Biochemist: The target is the regulator of the alpha-pore-forming tripartite toxin MakABE, from Pseudomonas.

Target sequence: MSSISALIVIDTDGALASGSAMDNAYLVDTKGYLGSWGEGTSTLNTVCQDGQVVIWSIAALNPNADVAITGFLGEMVSSGICRPSTNGPQGDQLWSGLVQSRQQFACFAYTVTLSVAGKSMSLNSSLKIA

Starting minibinder: MSAVEKSFKELAKKVKKLLAKASPKQKKIIIGIGRVVLPVVDIFKNAENEEEEEKFEKKYKESPKGFKKLLDKLEKYINQ

A model of the two together, with the target as the first chain:
């Protein structure tokens, strides 16, 4: 079963100025069957299948700015559908989680918690199991 | 050719242009965008009928605006 890579791109300067990561984020993933909804927007609906691994990474538009994923919350996590964790050694930090449908073929919301140049921010997104 | 397909073809050109200029950190972003943009161009090219083309248009209708904004912002940092 292949993995799906999701990349969160943050306009750090805009996020700090406004206090909002949601208004300054662009999300993309590798396509699955028919691809995900909302590619290039701040509200990505990643389409996946039971047993796939989703791998999240993050990058800042300003190459001198620091951004990091600090955790995952929401329905996706609390229901046990996908509980991303990091095994991040030195270098780029990756968060990964196994998708476990639990016989539920629906959309599950999640919140990604972030550090944007040391400031706590968050993004709301979703994962659909097809 | 649909407006969405035309937009993705223009985005593909911009991805290739910026990739040649970008630093390693910036290349990660451009490659991530390209992994969506380039296959979408192929999907429209290989659509078997009008029904498939309309389905793809609906799925990707909102993406070109976001990608264009992202690439324009990234170009600004590349040119600094």
């Amino acid at each position: 079963m292949s993995s799906i890579s999701a990349l969160i791109v943050i306009d750090t300067d805009g996020a700090l100025a406004s206090g909002s990561a949601m208004d300054n984020a662009y999300l993309v993933d590798t396509k699955g069957y028919l691809g995900s909804w909302g590619e290039g927007t701040s509200t990505l609906n990643t389409v996946c299948q039971d047993g796939q691994v989703v791998i999240w990474s993050i990058a800042a538009l300003n190459p001198n700015a620091d951004v990091a994923i600090t955790g995952f919350l929401g329905e996706m996590v609390s229901s046990g559908i996908c509980r991303p964790s990091t095994n991040g050694p030195q270098g780029d930090q990756l968060w990964s989680g196994l998708v476990q449908s639990r016989q539920q073929f629906a959309c599950f919301a999640y919140t990604v918690t972030l550090s944007v140049a040391g400031k706590s921010m968050s993004l709301n997104s979703s994962l659909k199991i097809a | 050719m649909s407006a969405v397909e035309k937009s993705f073809k223009e985005l593909a050109k911009k991805v290739k242009k910026l990739l040649a200029k970008a630093s390693p950190k910036q290349k990660k972003i451009i490659i991530g965008i390209g992994r969506v943009v380039l296959p979408v161009v192929d999907i429209f090219k290989n659509a078997e009928n009008e029904e498939e083309e309309e389905k793809f248009e609906k799925k990707y209708k909102e993406s070109p605006k976001g990608f264009k904004k992202l690439l324009d912002k990234l170009e600004k940092y590349i040119n600094q």

Structural biologist: All structures and binding changes here are computed, not measured.

Biochemist: Take binder mutations L70P+K73A+L74F. All three original residues touch the target's Leu61, and Lys73 forms a salt bridge with its Asp11. Is predicted affinity better than the starting design's?

Structural biologist: No, far poorer. No reliable pose emerges. Proline may disrupt the binder's third helix, and alanine cannot keep the salt bridge.

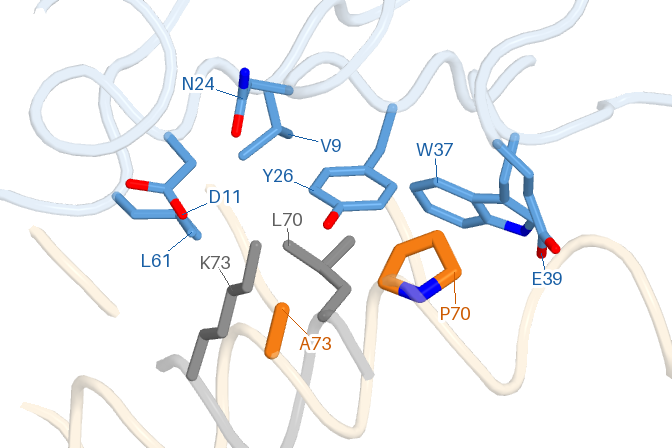
L70P and K73A near target Asp11, Tyr26 and Leu61, with old side chains gray, new ones orange and target residues blue. Throughout, dashed lines are the polar contacts of just the one model drawn; the description keeps to bonds found in a majority of the models.

Biochemist: In E10L+E48K+G66S, only Gly66 originally reaches the target, grazing its Tyr26 and Gly40. Is predicted binding worse or better?

Structural biologist: Better, so this variant becomes the template for further mutations. Ser66 hydrogen-bonds to the target's Gly40 backbone and packs against its Thr41. That plausibly helps, though the other mutations could contribute without contact.

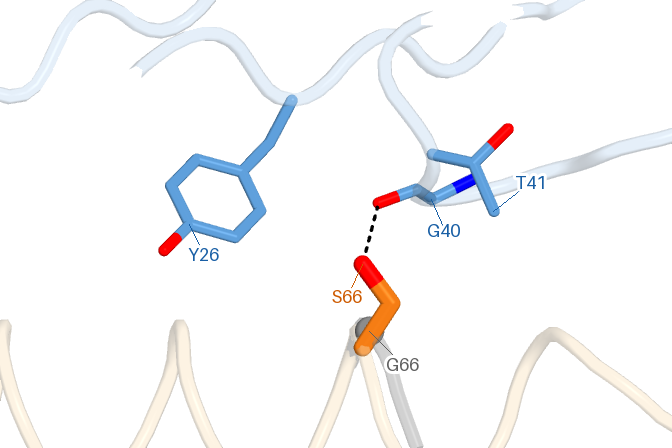
G66S with target Tyr26, Gly40 and Thr41.

Biochemist: With L19K+G32P+R35E+K45A, Gly32 starts out brushing the target's Leu7 and Val28, and Arg35 its Thr30. Tell me whether predicted binding ends up better or worse than the template's.

Structural biologist: Better, and this becomes the template. Pro32 packs against target Leu7 and Glu35 against target Thr30, while positions 19 and 45 stay clear. Closer packing along these strands may explain the gain, but no mutation is isolated.

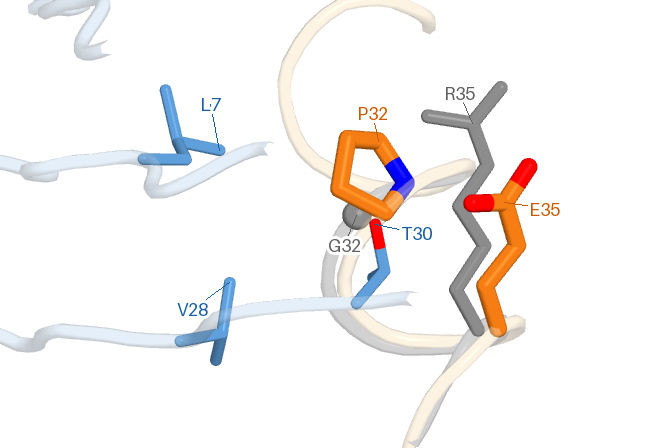
G32P and R35E with target Leu7, Val28 and Thr30.

Biochemist: Next is K59H+E62M+L70E. Lys59 holds the target's Gly35 and Trp37, Glu62 skims its Thr41, and Leu70 rests on its Tyr26 and Leu61. Is this predicted to be beneficial?

Structural biologist: No, highly detrimental, with no dependable pose. Putting glutamate against a hydrophobic patch is one likely cost.

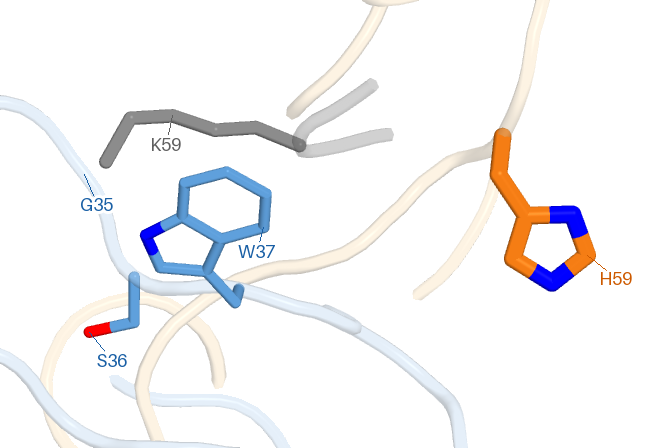
K59H, laid onto the template's pose, with target Gly35, Ser36 and Trp37.

Biochemist: Does Q26L+I29H+Y60F improve predicted affinity? Ile29 sits on the target's Val9, Ala59 and Leu61; Gln26 and Tyr60 hardly make contact.

Structural biologist: No, it is far poorer. Leu26 and Phe60 gain packing on target Pro63 and Glu39, respectively, but His29 trades its packing for a hydrogen bond to the target's Ala60 backbone. That nonpolar patch probably suits histidine poorly.

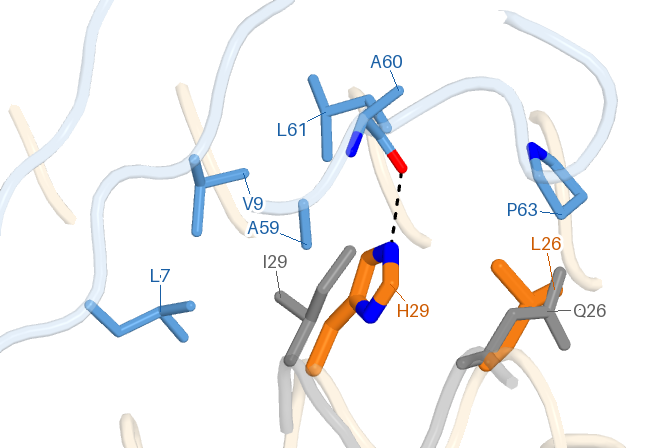
I29H and Q26L with target Val9, Ala59, Leu61 and Pro63.

Biochemist: Consider E35D+K58T+K59R+F67Y. Glu35 meets target Thr30, both lysines meet target Trp37, and Phe67 covers target Val28, Glu39 and Gly40. Worse or better, by prediction?

Structural biologist: Worse. Thr58 and Arg59 retain target Trp37, but the shorter Asp35 barely reaches the target. Tyr67 hydrogen-bonds to its Glu39 and leaves its Val28, so lost packing may be responsible.

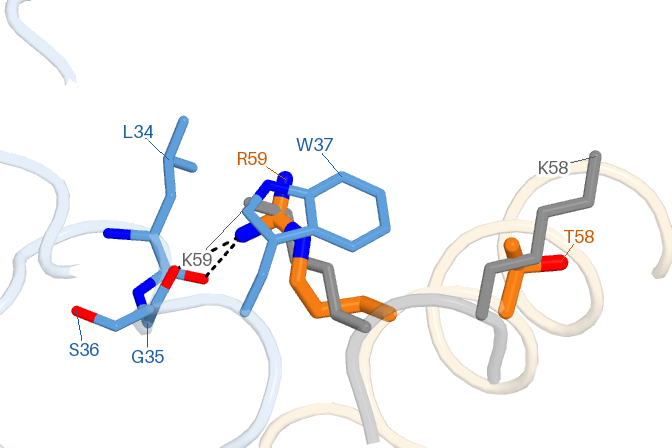
K59R and K58T with target Gly35 and Trp37.

Biochemist: K28P+P32V+E35L+Y77K changes residues near target Leu7 and Thr30, plus Tyr77, which hydrogen-bonds to target Asp13 and lies across Leu61, Asn62 and Pro63. Where does that leave modelled binding?

Structural biologist: Worse. Val32 keeps its contact, while Pro28 and Leu35 have none that lasts. Lys77 forms a salt bridge with target Asp13, which seemingly cannot make up for the ring's packing.

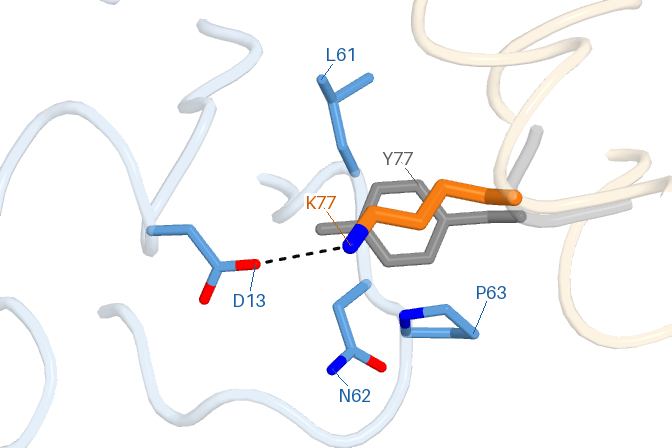
Y77K with target Asp13, Leu61, Asn62 and Pro63.

Biochemist: Is F67L+L74F+Y77F expected to benefit binding? Phe67 contacts target Val28, Glu39 and Gly40; Leu74 and Tyr77 share target Leu61.

Structural biologist: No, it is inconsequential, and the template stays. Leu67 keeps only target Gly40, and Phe74 still meets Leu61. Phe77 preserves the packing without the hydrogen bond, suggesting the ring matters more than the hydroxyl.

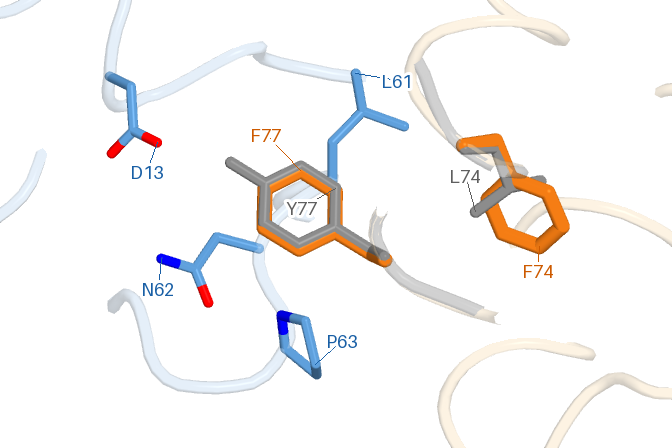
Y77F and L74F with target Asp13, Leu61 and Pro63.

Biochemist: Does S63N+K69Y+Y77I raise predicted affinity? Ser63 bonds to the target's Glu39 backbone, Lys69 leans on its Tyr26, and Tyr77 spans its Leu61 to Pro63.

Structural biologist: No, it falls sharply. Asn63 and Tyr69 keep those contacts, but Ile77 loses target Asp13 and Asn62, and binder Lys25 releases target Pro63. Branched isoleucine may fit this loop less well than a flat ring.

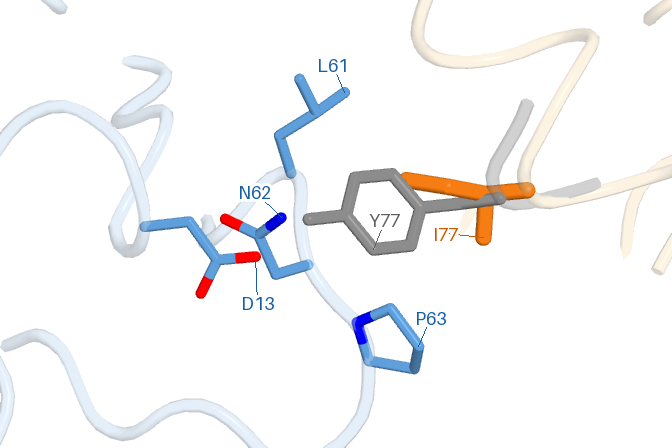
Y77I with target Asp13, Leu61, Asn62 and Pro63.

Biochemist: In K59M+F67H+Y77F, Lys59 and Phe67 originally grip the target's loop from Gly35 to Gly40, and Tyr77 bonds to its Asp13. Is computed binding worse or better?

Structural biologist: Much worse. The pose shifts, leaving Met59 and His67 scarcely in contact. Phe77 packs as before and was tolerated earlier, which points toward the other two.

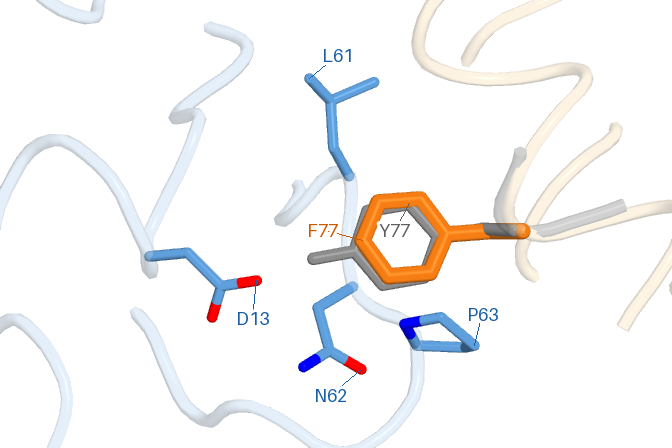
Y77F with target Asp13, Leu61, Asn62 and Pro63.

Biochemist: Tell me how predicted binding fares with K25N+I29L+F67Y+K69R. Lys25 bonds to the target's Pro63 backbone, Ile29 covers its Val9, Ala59 and Leu61, Phe67 its Val28, and Lys69 its Tyr26.

Structural biologist: Far worse. Tyr67 keeps its packing, but Asn25 disengages, Leu29 loses target Ala59, and Arg69 only grazes target Tyr26. Small losses probably accumulate.

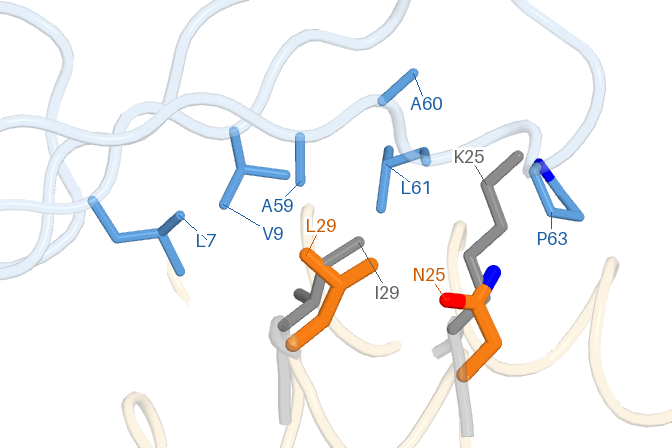
I29L and K25N with target Val9, Ala59, Leu61 and Pro63.

Biochemist: Is K28Y+K58Y+S66P+K73Q predicted to help? In order, the originals lie by target Leu7, Trp37, Gly40 and Asp11.

Structural biologist: No, it is strongly detrimental. Neither tyrosine holds a contact, and Gln73 reduces the salt bridge to a hydrogen bond. Pro66 turns from target Gly40 to Tyr26 and may distort its helix.

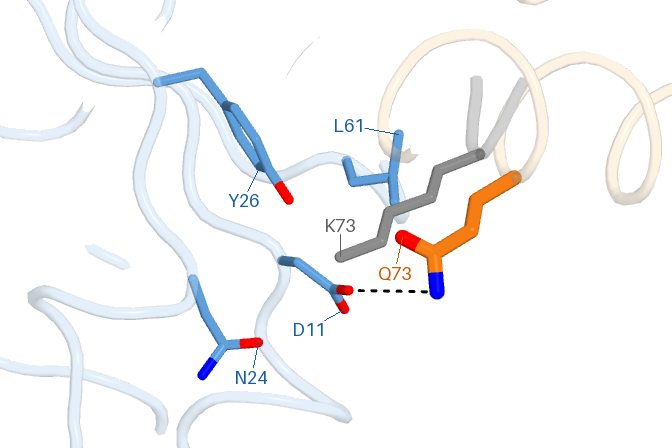
K73Q with target Asp11, Tyr26 and Leu61.

Biochemist: Does K58L+S63H+L70I+K73D give better modelled affinity? Lys58 touches target Trp37, Ser63 target Glu39, Leu70 target Tyr26 and Leu61, and Lys73 target Asp11.

Structural biologist: No, far poorer. The binder shifts: Leu58 loses contact, His63 moves to target Leu34, and Ile70 leaves target Leu61. Asp73 faces the like-charged Asp11, though repulsion need not be the main cause.

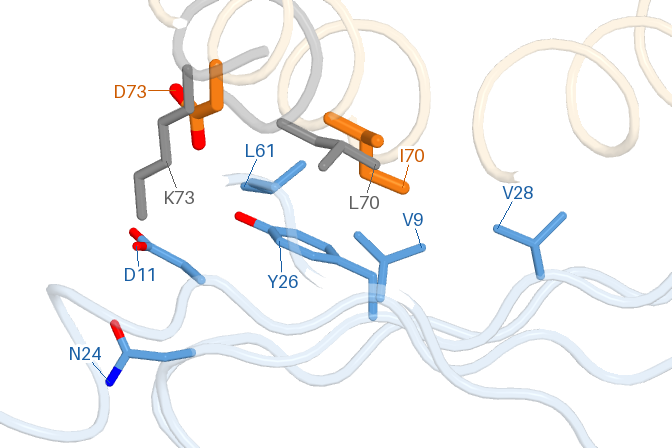
K73D and L70I with target Asp11, Tyr26 and Leu61.

Biochemist: For V36I+K69L+L70Q, Val36 starts against target Val28 and Glu39, and both the others against target Tyr26. Is the prediction worse or better?

Structural biologist: Worse. Ile36 swaps target Val28 for Thr30, and Leu69 keeps Tyr26. Gln70 bonds to the target's Gly40 backbone but abandons its Leu61, while binder Ser66 loses its own Gly40 bond. Hydrophobic contact seems preferable at 70.

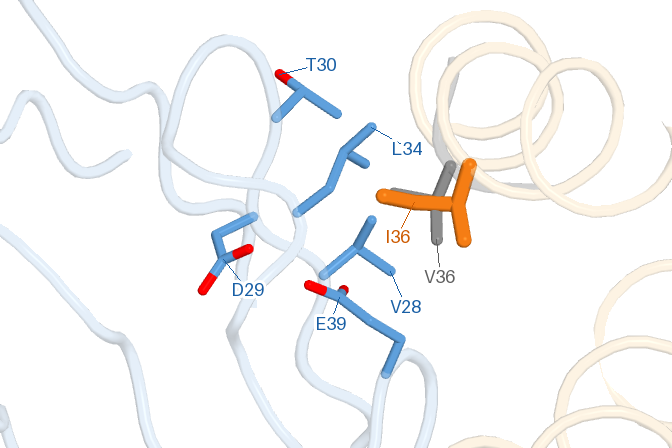
V36I with target Val28, Thr30 and Glu39.

Biochemist: K25D+K59R+K73E replaces the lysines bonded to target Pro63, Gly35 and Asp11. Does that leave predicted binding better or worse?

Structural biologist: Neither; it looks about equal, so the template stands. Arg59 packs on target Ser36 and Trp37, yet Asp25 loses contact and Glu73 puts negative charge beside target Asp11. The contacts don't explain this tolerance, which suggests the salt bridge is dispensable.

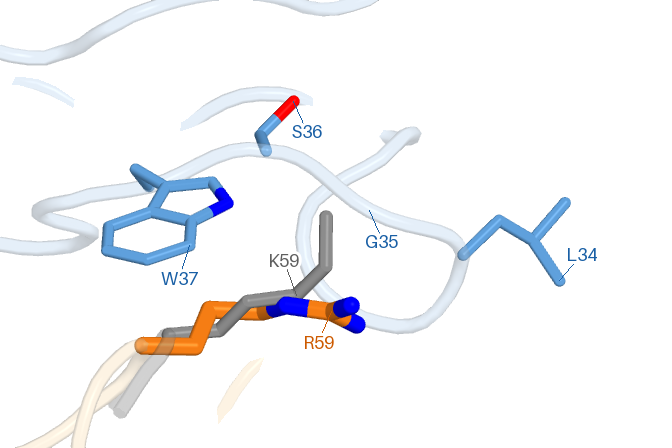
K59R with target Gly35, Ser36 and Trp37.

Biochemist: Should we expect K25R+E62G+F67L to be beneficial? Lys25 holds target Pro63, Glu62 brushes target Thr41, and Phe67 covers target Val28, Glu39 and Gly40.

Structural biologist: No, it is predicted to be detrimental. Arg25 adds a bond to the target's Ala65 backbone, but Leu67 keeps only Gly40, and binder Ser63 and Ser66 lose their hydrogen bonds. Flexible Gly62 may loosen that helix.

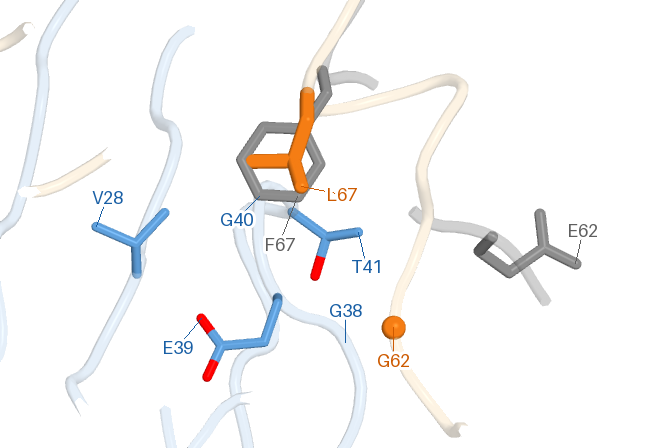
F67L and E62G with target Val28, Glu39, Gly40 and Thr41.

Biochemist: Does E35W+L70I+K73S improve computed affinity? Glu35 rests on target Thr30, while Leu70 and Lys73 share target Tyr26 and Leu61.

Structural biologist: No, it is much poorer. Trp35 finds no stable contact, Ile70 keeps only target Tyr26, and Ser73 hardly reaches target Leu61. Uncovering that leucine is a likely cost.

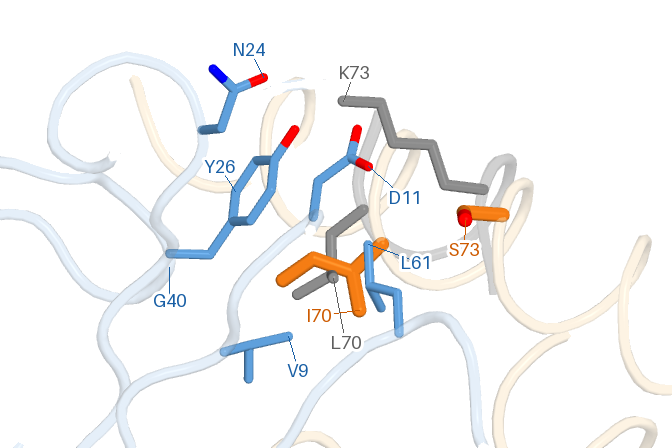
L70I and K73S with target Asp11, Tyr26 and Leu61.

Biochemist: With K59L+S63L+F67Y+K73W, the first three originals line the target's loop from Gly35 to Gly40, and Lys73 pairs with its Asp11. Is predicted binding worse or better?

Structural biologist: Far worse. The pose moves, with Tyr67 on target Val28 and Trp73 on target Asn24 and Leu61. Both leucines largely disengage, plausibly because their side chains cannot hydrogen-bond to the loop's backbone.

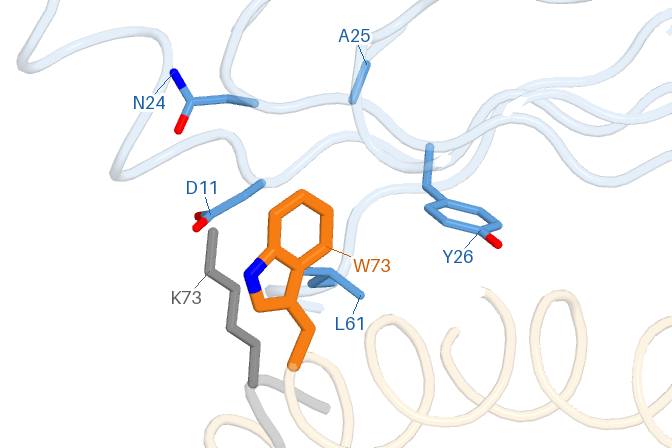
K73W with target Asp11, Asn24 and Leu61.

Biochemist: Tell me the prediction for E35D+L70F+K73Q. Glu35 touches target Thr30, Leu70 target Tyr26 and Leu61, and Lys73 target Asp11.

Structural biologist: Worse. Phe70 adds target Val9 and Gln73 hydrogen-bonds to target Asp11 and Tyr26, but Asp35 leaves Thr30. Binder Ile29 also loses target Leu61, perhaps crowded by the larger ring.

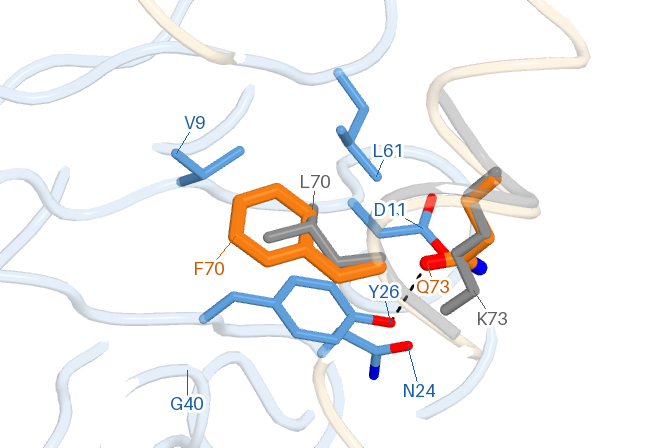
K73Q and L70F with target Val9, Asp11, Tyr26 and Leu61.

Biochemist: Which design comes out best overall?

Structural biologist: The template carrying E10L+E48K+G66S and L19K+G32P+R35E+K45A. It is predicted to bind better than the start, with a confidently modelled interface.

Final sequence: MSAVEKSFKLLAKKVKKLKAKASPKQKKIIIPIGEVVLPVVDIFANAKNEEEEEKFEKKYKESPKSFKKLLDKLEKYINQ

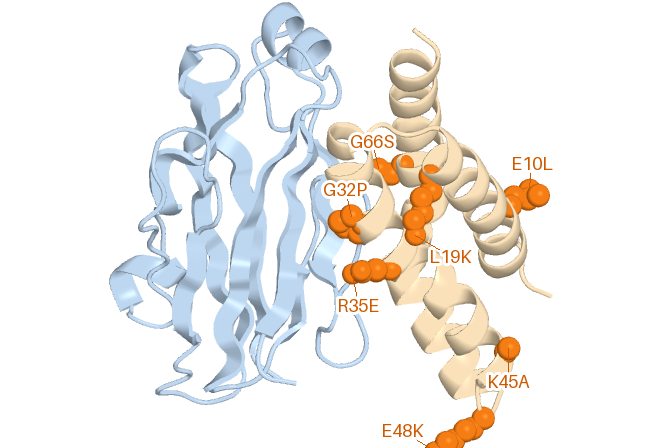
The final complex, target pale blue and binder pale orange, with side chains changed from the start as orange spheres.

Biochemist: So what does this target want from a binder?

Structural biologist: The predictions favor hydrophobic cover for the target's Val9, Tyr26 and Leu61, supplied by binder Ile29 and Leu70, with leucine or phenylalanine at 74 and an aromatic ring at 77. Binder Pro32, Glu35 and Val36 extend the packing over target Leu7, Thr30 and Val28.

Along the target's loop from Gly35 to Thr41, they favor small hydrogen-bonding serines at binder positions 63 and 66, lysine or arginine at 59, and phenylalanine or possibly leucine at 67. Binder Lys25 and Lys73 make good contacts but appear replaceable.

They disfavor polar residues at 29 and 70, larger side chains at 63, and proline at 66 or 70. Because the mutations come in groups, each of these preferences remains an inference.